# Nanobody design review: pyridoxamine 5'-phosphate oxidase

The target was pyridoxamine 5'-phosphate oxidase from Arsenophonus nasoniae.

Target sequence: MNHIKKLRELPVLEGTFERIDFNYIPDNPQELFIKWLNEAIQNKCRNPHAMTVSTISEDGFPDARILILKNIDNRGWHFAIKSNSRKGRQIIKNKAVTLSFYWSSMERQVKIIGEANEIKNSESRTDFQERSKESKIASIASKQSEILHSEFELNEKIKYAKKLLETDYNYVPDEWKVFAVKPISVEFWQGHQNRLHDRVKYISLDNDNWKKNRLWP

Starting nanobody, numbered sequentially along the chain: QVQLVESGGGLVQAGGSLRLSCAASGRTYLIKLMGWFRQAQGKEREFVATINLSGGTTYYTNSVKGRFTISRDDATNTVYLQMNSLKPEDTAIYYCAASFFSLGSGYYRASGYIYWGQGTQVTVSS

A model of the two together, with the target as the first chain:
């Protein structure tokens, strides 16, 4: 007898969650985002700085992967990629991106629609240099998005990366780039067991001004 | 996790100087912004100074510009606040704070800082 039958039997929206107070929402969506991220950290959500980055492929299809939030400043939300990777080529051709956060234990989502712009090379180099040795080795060794033909090739690339860092511990690949996503809109979603979810959307009016709208659940 | 420990507070005469220290431990490589807030008795916590650990850019609230200097020692993961020409109005508990983000123009907002020290008392007598 098959004991696994239906996805709808998996539990969702369990618990009681704090409501959005629509009378006291920050005017700047970055302030609300940072508040929610800090709460996710304090609530011990797994990988709270991980986000889905959606890009537009050359064929016009959405493409997506998980990346790590690197920073937030006036330029927006930052992430790092190799410029010669598939996602790097897609962003260079079309800078429109969506960033999506999901903090499942709190039933919260954030969606940022915007444009990814490369920041100064000196800042991208600093970002790489701050990585762990293991992370640097993995990044240098990988021919990201290419077919790996053998375990031998992988091991040789790892050996090369280790030797490179031993001889030049400040080495940074030229293709390592940090992008900042300048937001066009930012949407916050708070789930509730009764399905009457709280939603607020910020729409950019100019550099530091935002229109806030409460959305239907 | 990151832990912040302040030191260097005390009693000083108006016009005097103190140097506060904030030693960071734990996963300090994640910190981009480290700085100082203060809270006088019966008042809300207010921004004093902060430093961006990537580029060394410093920021100050207007009432301390020219008198206070924030600096860092990366070898010891320590940030200093040199406070000169102290006034009785500078009397407060001084808190070290750290953020994962550089925050841009939002550097003065306490909500941008996730880690906080226990505070060190600074008392300036007239």

All structures and changes in binding described here were computed, not measured.

## The CDR3 flanks and CDR1

The first variant, I114A, was predicted to destabilize the complex greatly relative to the starting design, which served as the reference. Ile114, in the binder's CDR3, had packed against Asn38 and Ile41 on a target helix. With alanine, the nanobody could not be placed reliably, suggesting that a methyl group was too short to replace that packing.

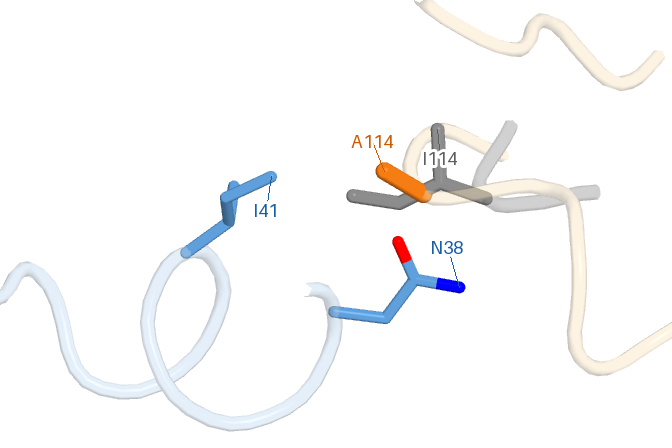
I114A beside target Asn38 and Ile41, with the old side chain gray, the new one orange and target residues blue. Each close-up shows one of several predicted models, with close polar atoms joined by dashes; the description keeps to bonds found in a majority of the models.

S102D+I114A also produced a large predicted destabilization. Binder Ser102 had hydrogen-bonded to Asn71 in a target loop through both backbone and side chain. No dependable bound structure emerged, and since I114A was damaging alone, the aspartate's effect could not be judged.

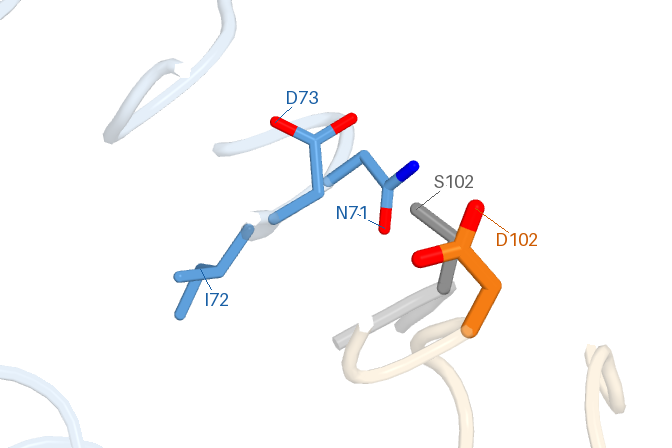
S102D with target Asn71, Ile72 and Asp73.

K32S+R109Y was predicted to destabilize the complex severely. In the reference, CDR1 Lys32 lay against target Asn71 and formed a salt bridge with target Glu130, while CDR3 Arg109 paired with target Glu31. Removing both positive charges may explain why the binding mode became uncertain, though neither mutation was tested alone.

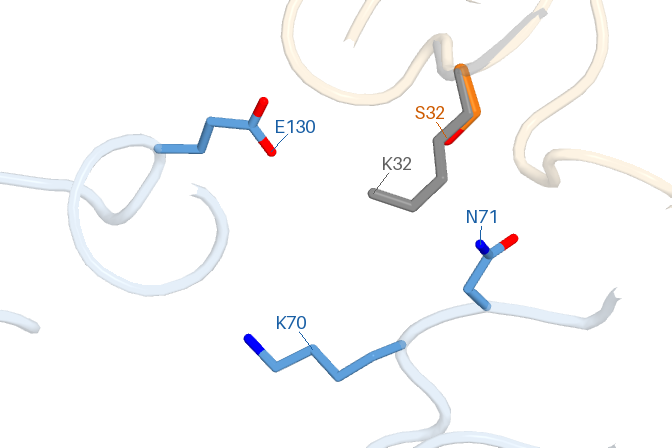
K32S laid onto the earlier design's pose, near target Lys70, Asn71 and Glu130.

## Along the target loop from Asn71 to Asn74

For S54R+G104L, the prediction was a much less stable complex. CDR2 Ser54 had only grazed target Glu130, and CDR3 Gly104 had lightly touched target Ile72, Asp73 and Asn74. The variant had no trustworthy placement, so crowding by the larger side chains was only a possible explanation.

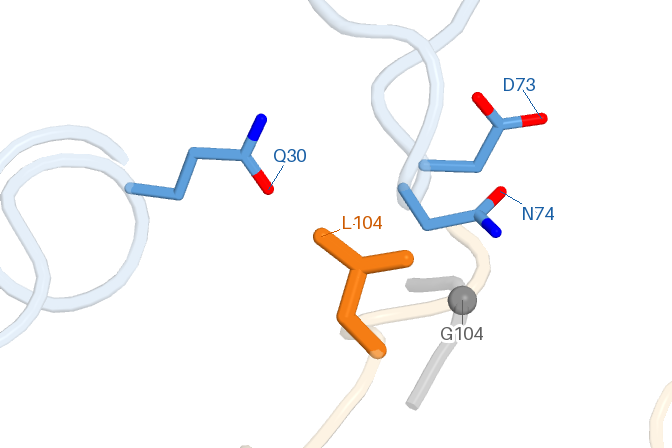
G104L with target Gln30, Asp73 and Asn74.

G104D alone was predicted to destabilize the complex sharply. Its contacts could not be resolved, but it added a negative charge where the binder approached target Asp73. The position may also have needed glycine's small size or backbone freedom, which can matter even where direct contact is slight.

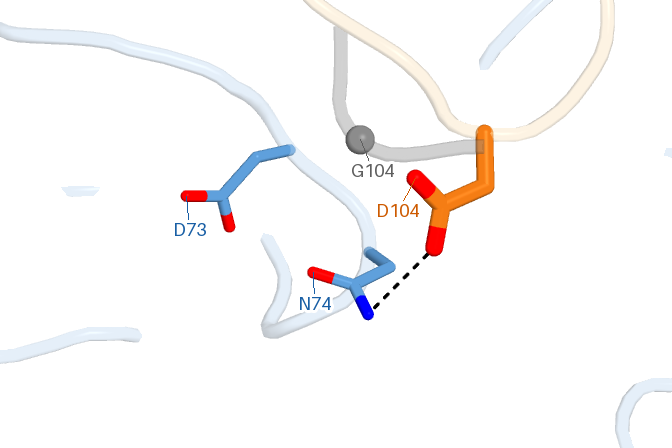
G104D beside target Asp73 and Asn74.

S102N+Y113F likewise brought a large loss of predicted stability. It lengthened the binder side chain that hydrogen-bonded to target Asn71 and removed the hydroxyl from binder Tyr113, which had skimmed target Asn38. Without a reliable structure or separate variants, the cause stayed open. The starting design remained the reference.

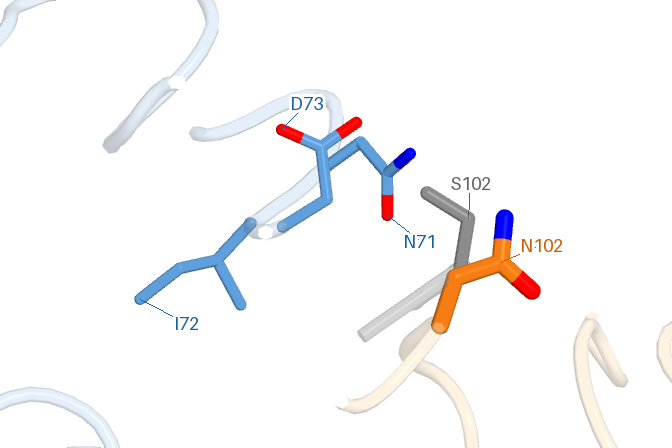
S102N with target Asn71, Ile72 and Asp73.

## Between the target helix and loop

F100L+R109K was predicted to stabilize the complex and became the reference. Binder Phe100 had rested on target Ile41, whereas leucine only brushed that residue and target Asn71. Binder Lys109 preserved the salt bridge to target Glu31. An aromatic ring at position 100 thus appeared dispensable, but these contacts did not explain the gain or show which mutation supplied it.

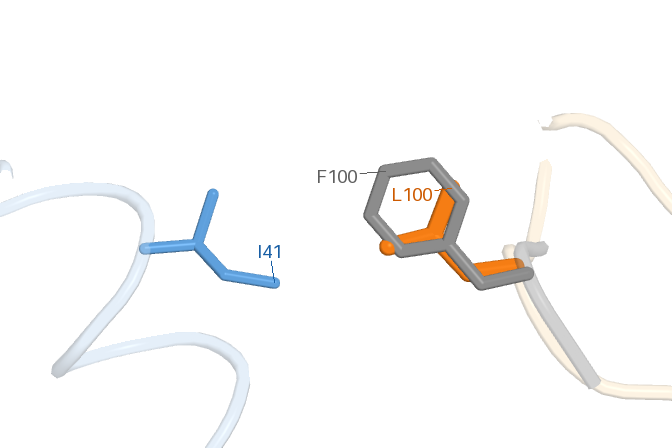
F100L beside target Ile41.

Against this new reference, S102Y+Y115M was predicted to be strongly destabilizing. A bulky ring replaced the binder serine bonded to target Asn71, while binder Tyr115 had made only marginal contact with target Ile41. Tyrosine may not have fitted against the loop, but the model was too uncertain to show this.

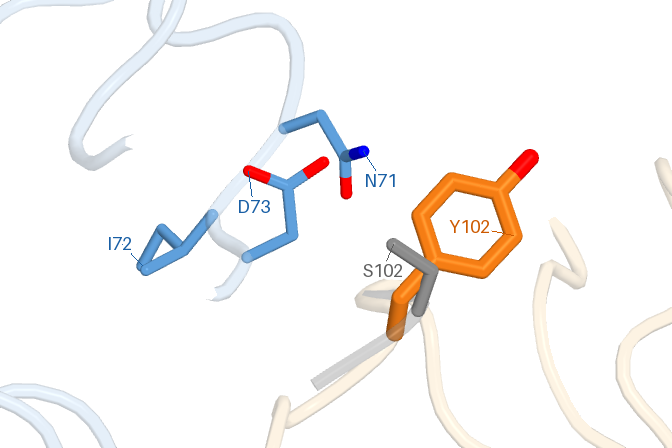
S102Y with target Asn71, Ile72 and Asp73.

S102D+L103M lowered the predicted stability of the complex. Binder Asp102 kept the hydrogen bonds to target Asn71, and Met103 kept the binder's backbone-to-backbone bond with target Ile72. However, the new carboxylate sat near target Asp73, and binder Lys32 lost its packing on target Asn71. Charge repulsion was a plausible cause, although methionine may have contributed.

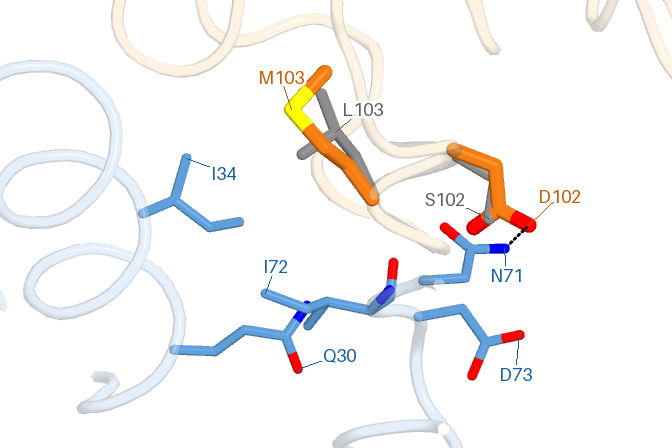
S102D+L103M with target Gln30, Ile34, Asn71, Ile72 and Asp73.

F101W+K109S left predicted stability about unchanged and was not carried forward. Like phenylalanine, binder Trp101 packed against target Leu37, Leu69, Asn71 and Ile72, and it added a hydrogen bond to target Asn38. Binder Ser109 gave up the salt bridge to target Glu31, which instead accepted a hydrogen bond from binder Tyr108. Binder Ser102 also gained a backbone bond with target Ile72, and binder Leu103 settled against target Ile34. These additions may have offset the lost charge pair.

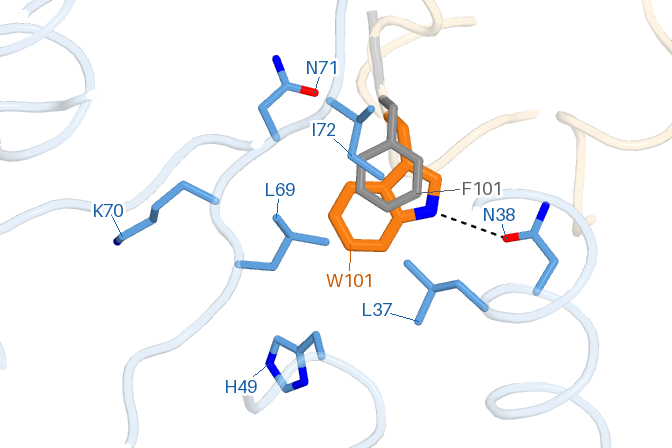
F101W among target Leu37, Asn38, Leu69, Asn71 and Ile72.

## Around target Asn38 and the neighboring loop

S111V+I114H was predicted to destabilize the complex greatly. Binder Val111 retained the backbone hydrogen bond to target Asn38 but traded serine's hydrogen bond to target Glu31 for packing against target Glu31 and Lys35. Binder His114 hydrogen-bonded to target Asn38, giving up isoleucine's packing across target Asn38, Ile41 and Gln42. Either the lost hydroxyl or the lost nonpolar cover could have been costly, the latter in keeping with I114A.

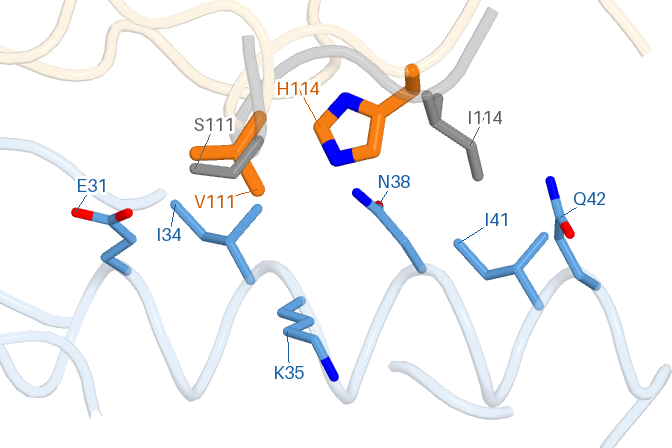
S111V+I114H with target Glu31, Lys35, Asn38, Ile41 and Gln42.

With G104Y+S111N, the complex was predicted to be far less stable. The mutations put a large ring at the binder glycine beside target Asp73 and an amide in place of the hydroxyl bonded to target Glu31. No reliable arrangement was found, as with the other replacements of binder Gly104.

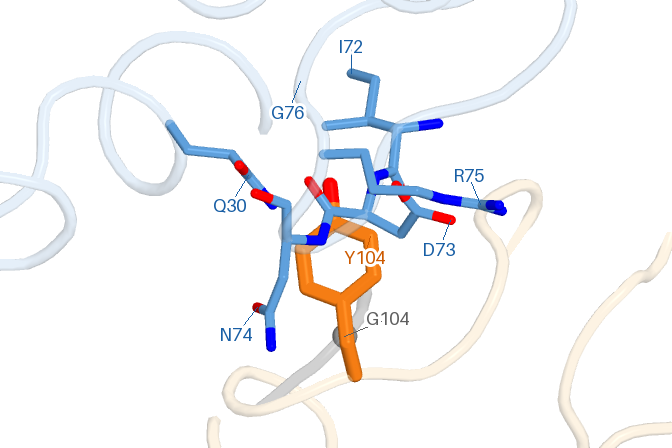
G104Y laid onto the earlier design's pose, near target Gln30, Ile72, Asp73 and Asn74.

S105P+I114A was also predicted to destabilize the complex heavily. Binder Ser105 had bonded to target Asn74 through backbone and side chain, and proline has neither a hydroxyl nor a backbone NH. The new contacts could not be established, however, and I114A alone could have accounted for the result.

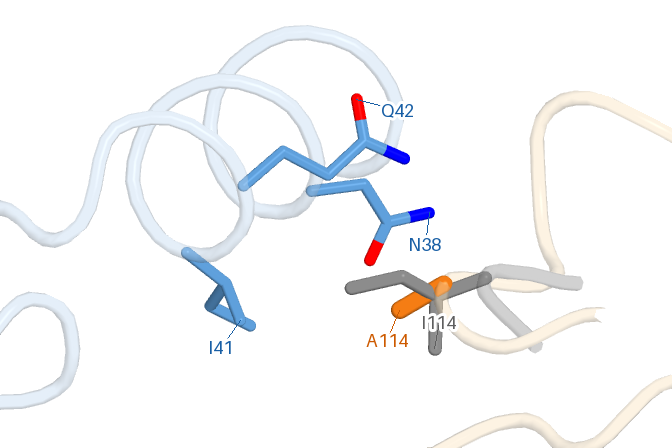
I114A with target Asn38, Ile41 and Gln42.

F101L+S111T raised the predicted stability of the complex, and both mutations joined the reference. Binder Leu101 stayed against target Asn71 and Ile72 but exchanged target Leu37 and Leu69 for Ile34, which binder Leu103 now also contacted. Binder Thr111 kept the backbone bond to target Asn38 and lost the hydrogen bond to target Glu31, so that bond appeared inessential. Nonpolar packing around target Ile34 may have helped, but the mutations were not separated.

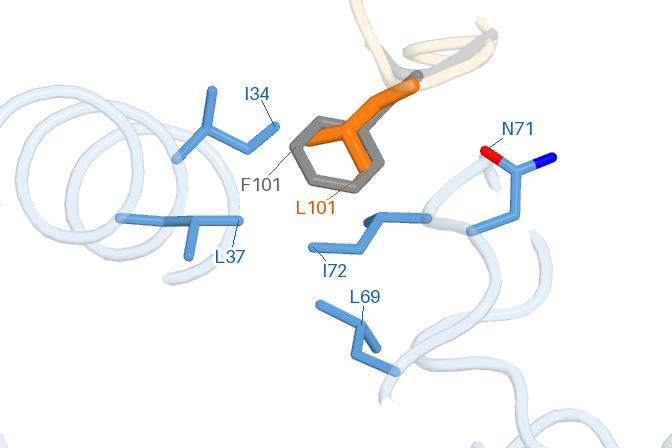
F101L among target Ile34, Leu37, Leu69, Asn71 and Ile72.

Y113H was predicted to destabilize the complex. Tyrosine and histidine at this binder position both made only glancing contact with target Asn38, so the interface contacts offered no explanation.

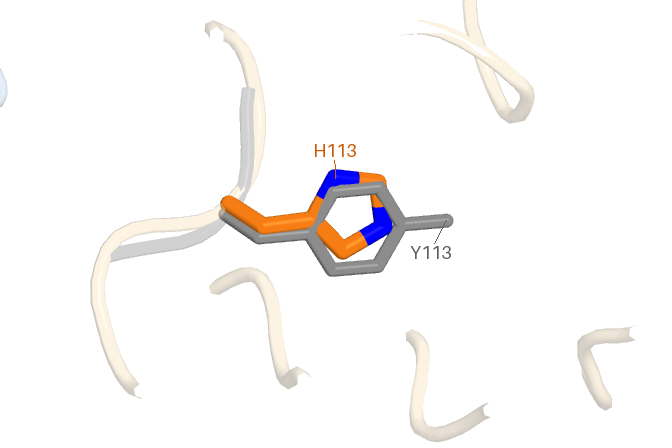
Y113H, with no target residue near enough to be drawn.

## From target Gln30 across to Asn71

G106L was predicted to stabilize the complex and was carried forward. Binder Gly106 had made no consistent target contact, whereas leucine reached Gln30 and Glu31 on the target helix. This added packing probably supplied the gain, since even polar side chains have methylene groups that a leucine can lie against.

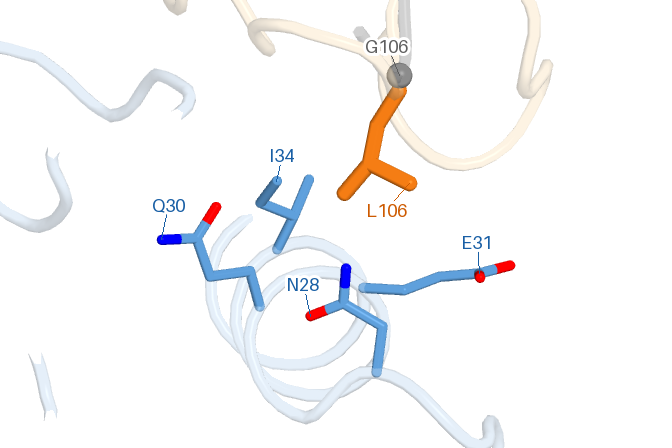
G106L with target Asn28, Gln30, Glu31 and Ile34.

L101F+S102G reduced predicted stability relative to that reference. Restoring binder Phe101 recovered contact with target Leu37 and Leu69 at the expense of target Ile34. Binder Gly102 kept the backbone bond to target Asn71 but lost the side-chain bond. Either change could have been responsible.

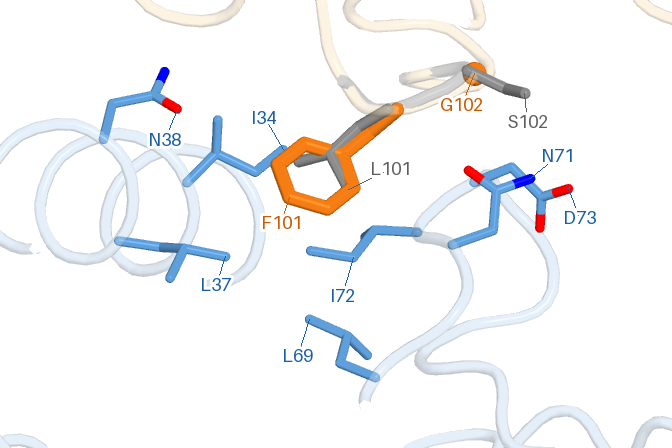
L101F+S102G with target Ile34, Leu37, Leu69, Asn71 and Ile72.

## The interface as a whole

The best design carried F100L+F101L+G106L+R109K+S111T. It was predicted to form a far more stable complex than the starting nanobody, with a confidently modelled interface.

Final sequence: QVQLVESGGGLVQAGGSLRLSCAASGRTYLIKLMGWFRQAQGKEREFVATINLSGGTTYYTNSVKGRFTISRDDATNTVYLQMNSLKPEDTAIYYCAASLLSLGSLYYKATGYIYWGQGTQVTVSS

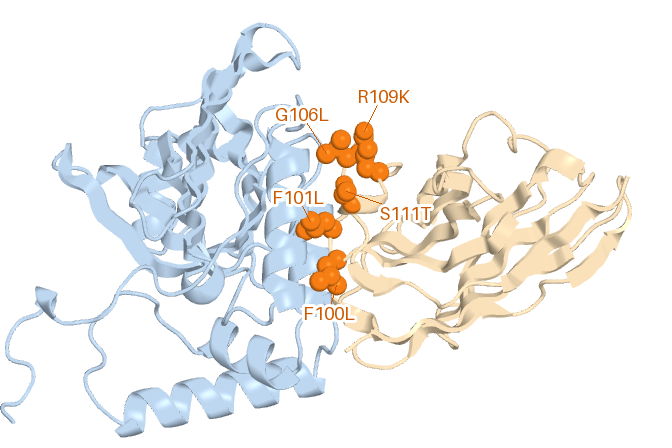
The final complex, with the target pale blue, the binder pale orange and side chains that differ from the start as orange spheres.

The predictions favored a CDR3 that spanned the target's helix and its loop around Asn71. On the helix, they favored aliphatic side chains: binder Leu106 against target Gln30 and Glu31, binder Leu101 and Leu103 against target Ile34, and binder Ile114 across target Asn38, Ile41 and Gln42. A positive residue at binder position 109 suited target Glu31, although its loss was tolerated alongside F101W. Serine or threonine suited binder position 111, whose backbone bonded to target Asn38.

Along the loop, the predictions favored small residues and hydrogen bonds: binder Ser102 to target Asn71, the binder Leu103 backbone to target Ile72, and binder Ser105 to target Asn74, with glycine at binder position 104. Binder Lys32 added packing on target Asn71. They argued against replacing binder Gly104, shortening binder Ile114, or putting histidine at binder position 113. Less directly, from combined mutations, they also disfavored a polar residue at binder position 114 and any tested replacement of binder Ser102, including an acidic one beside target Asp73.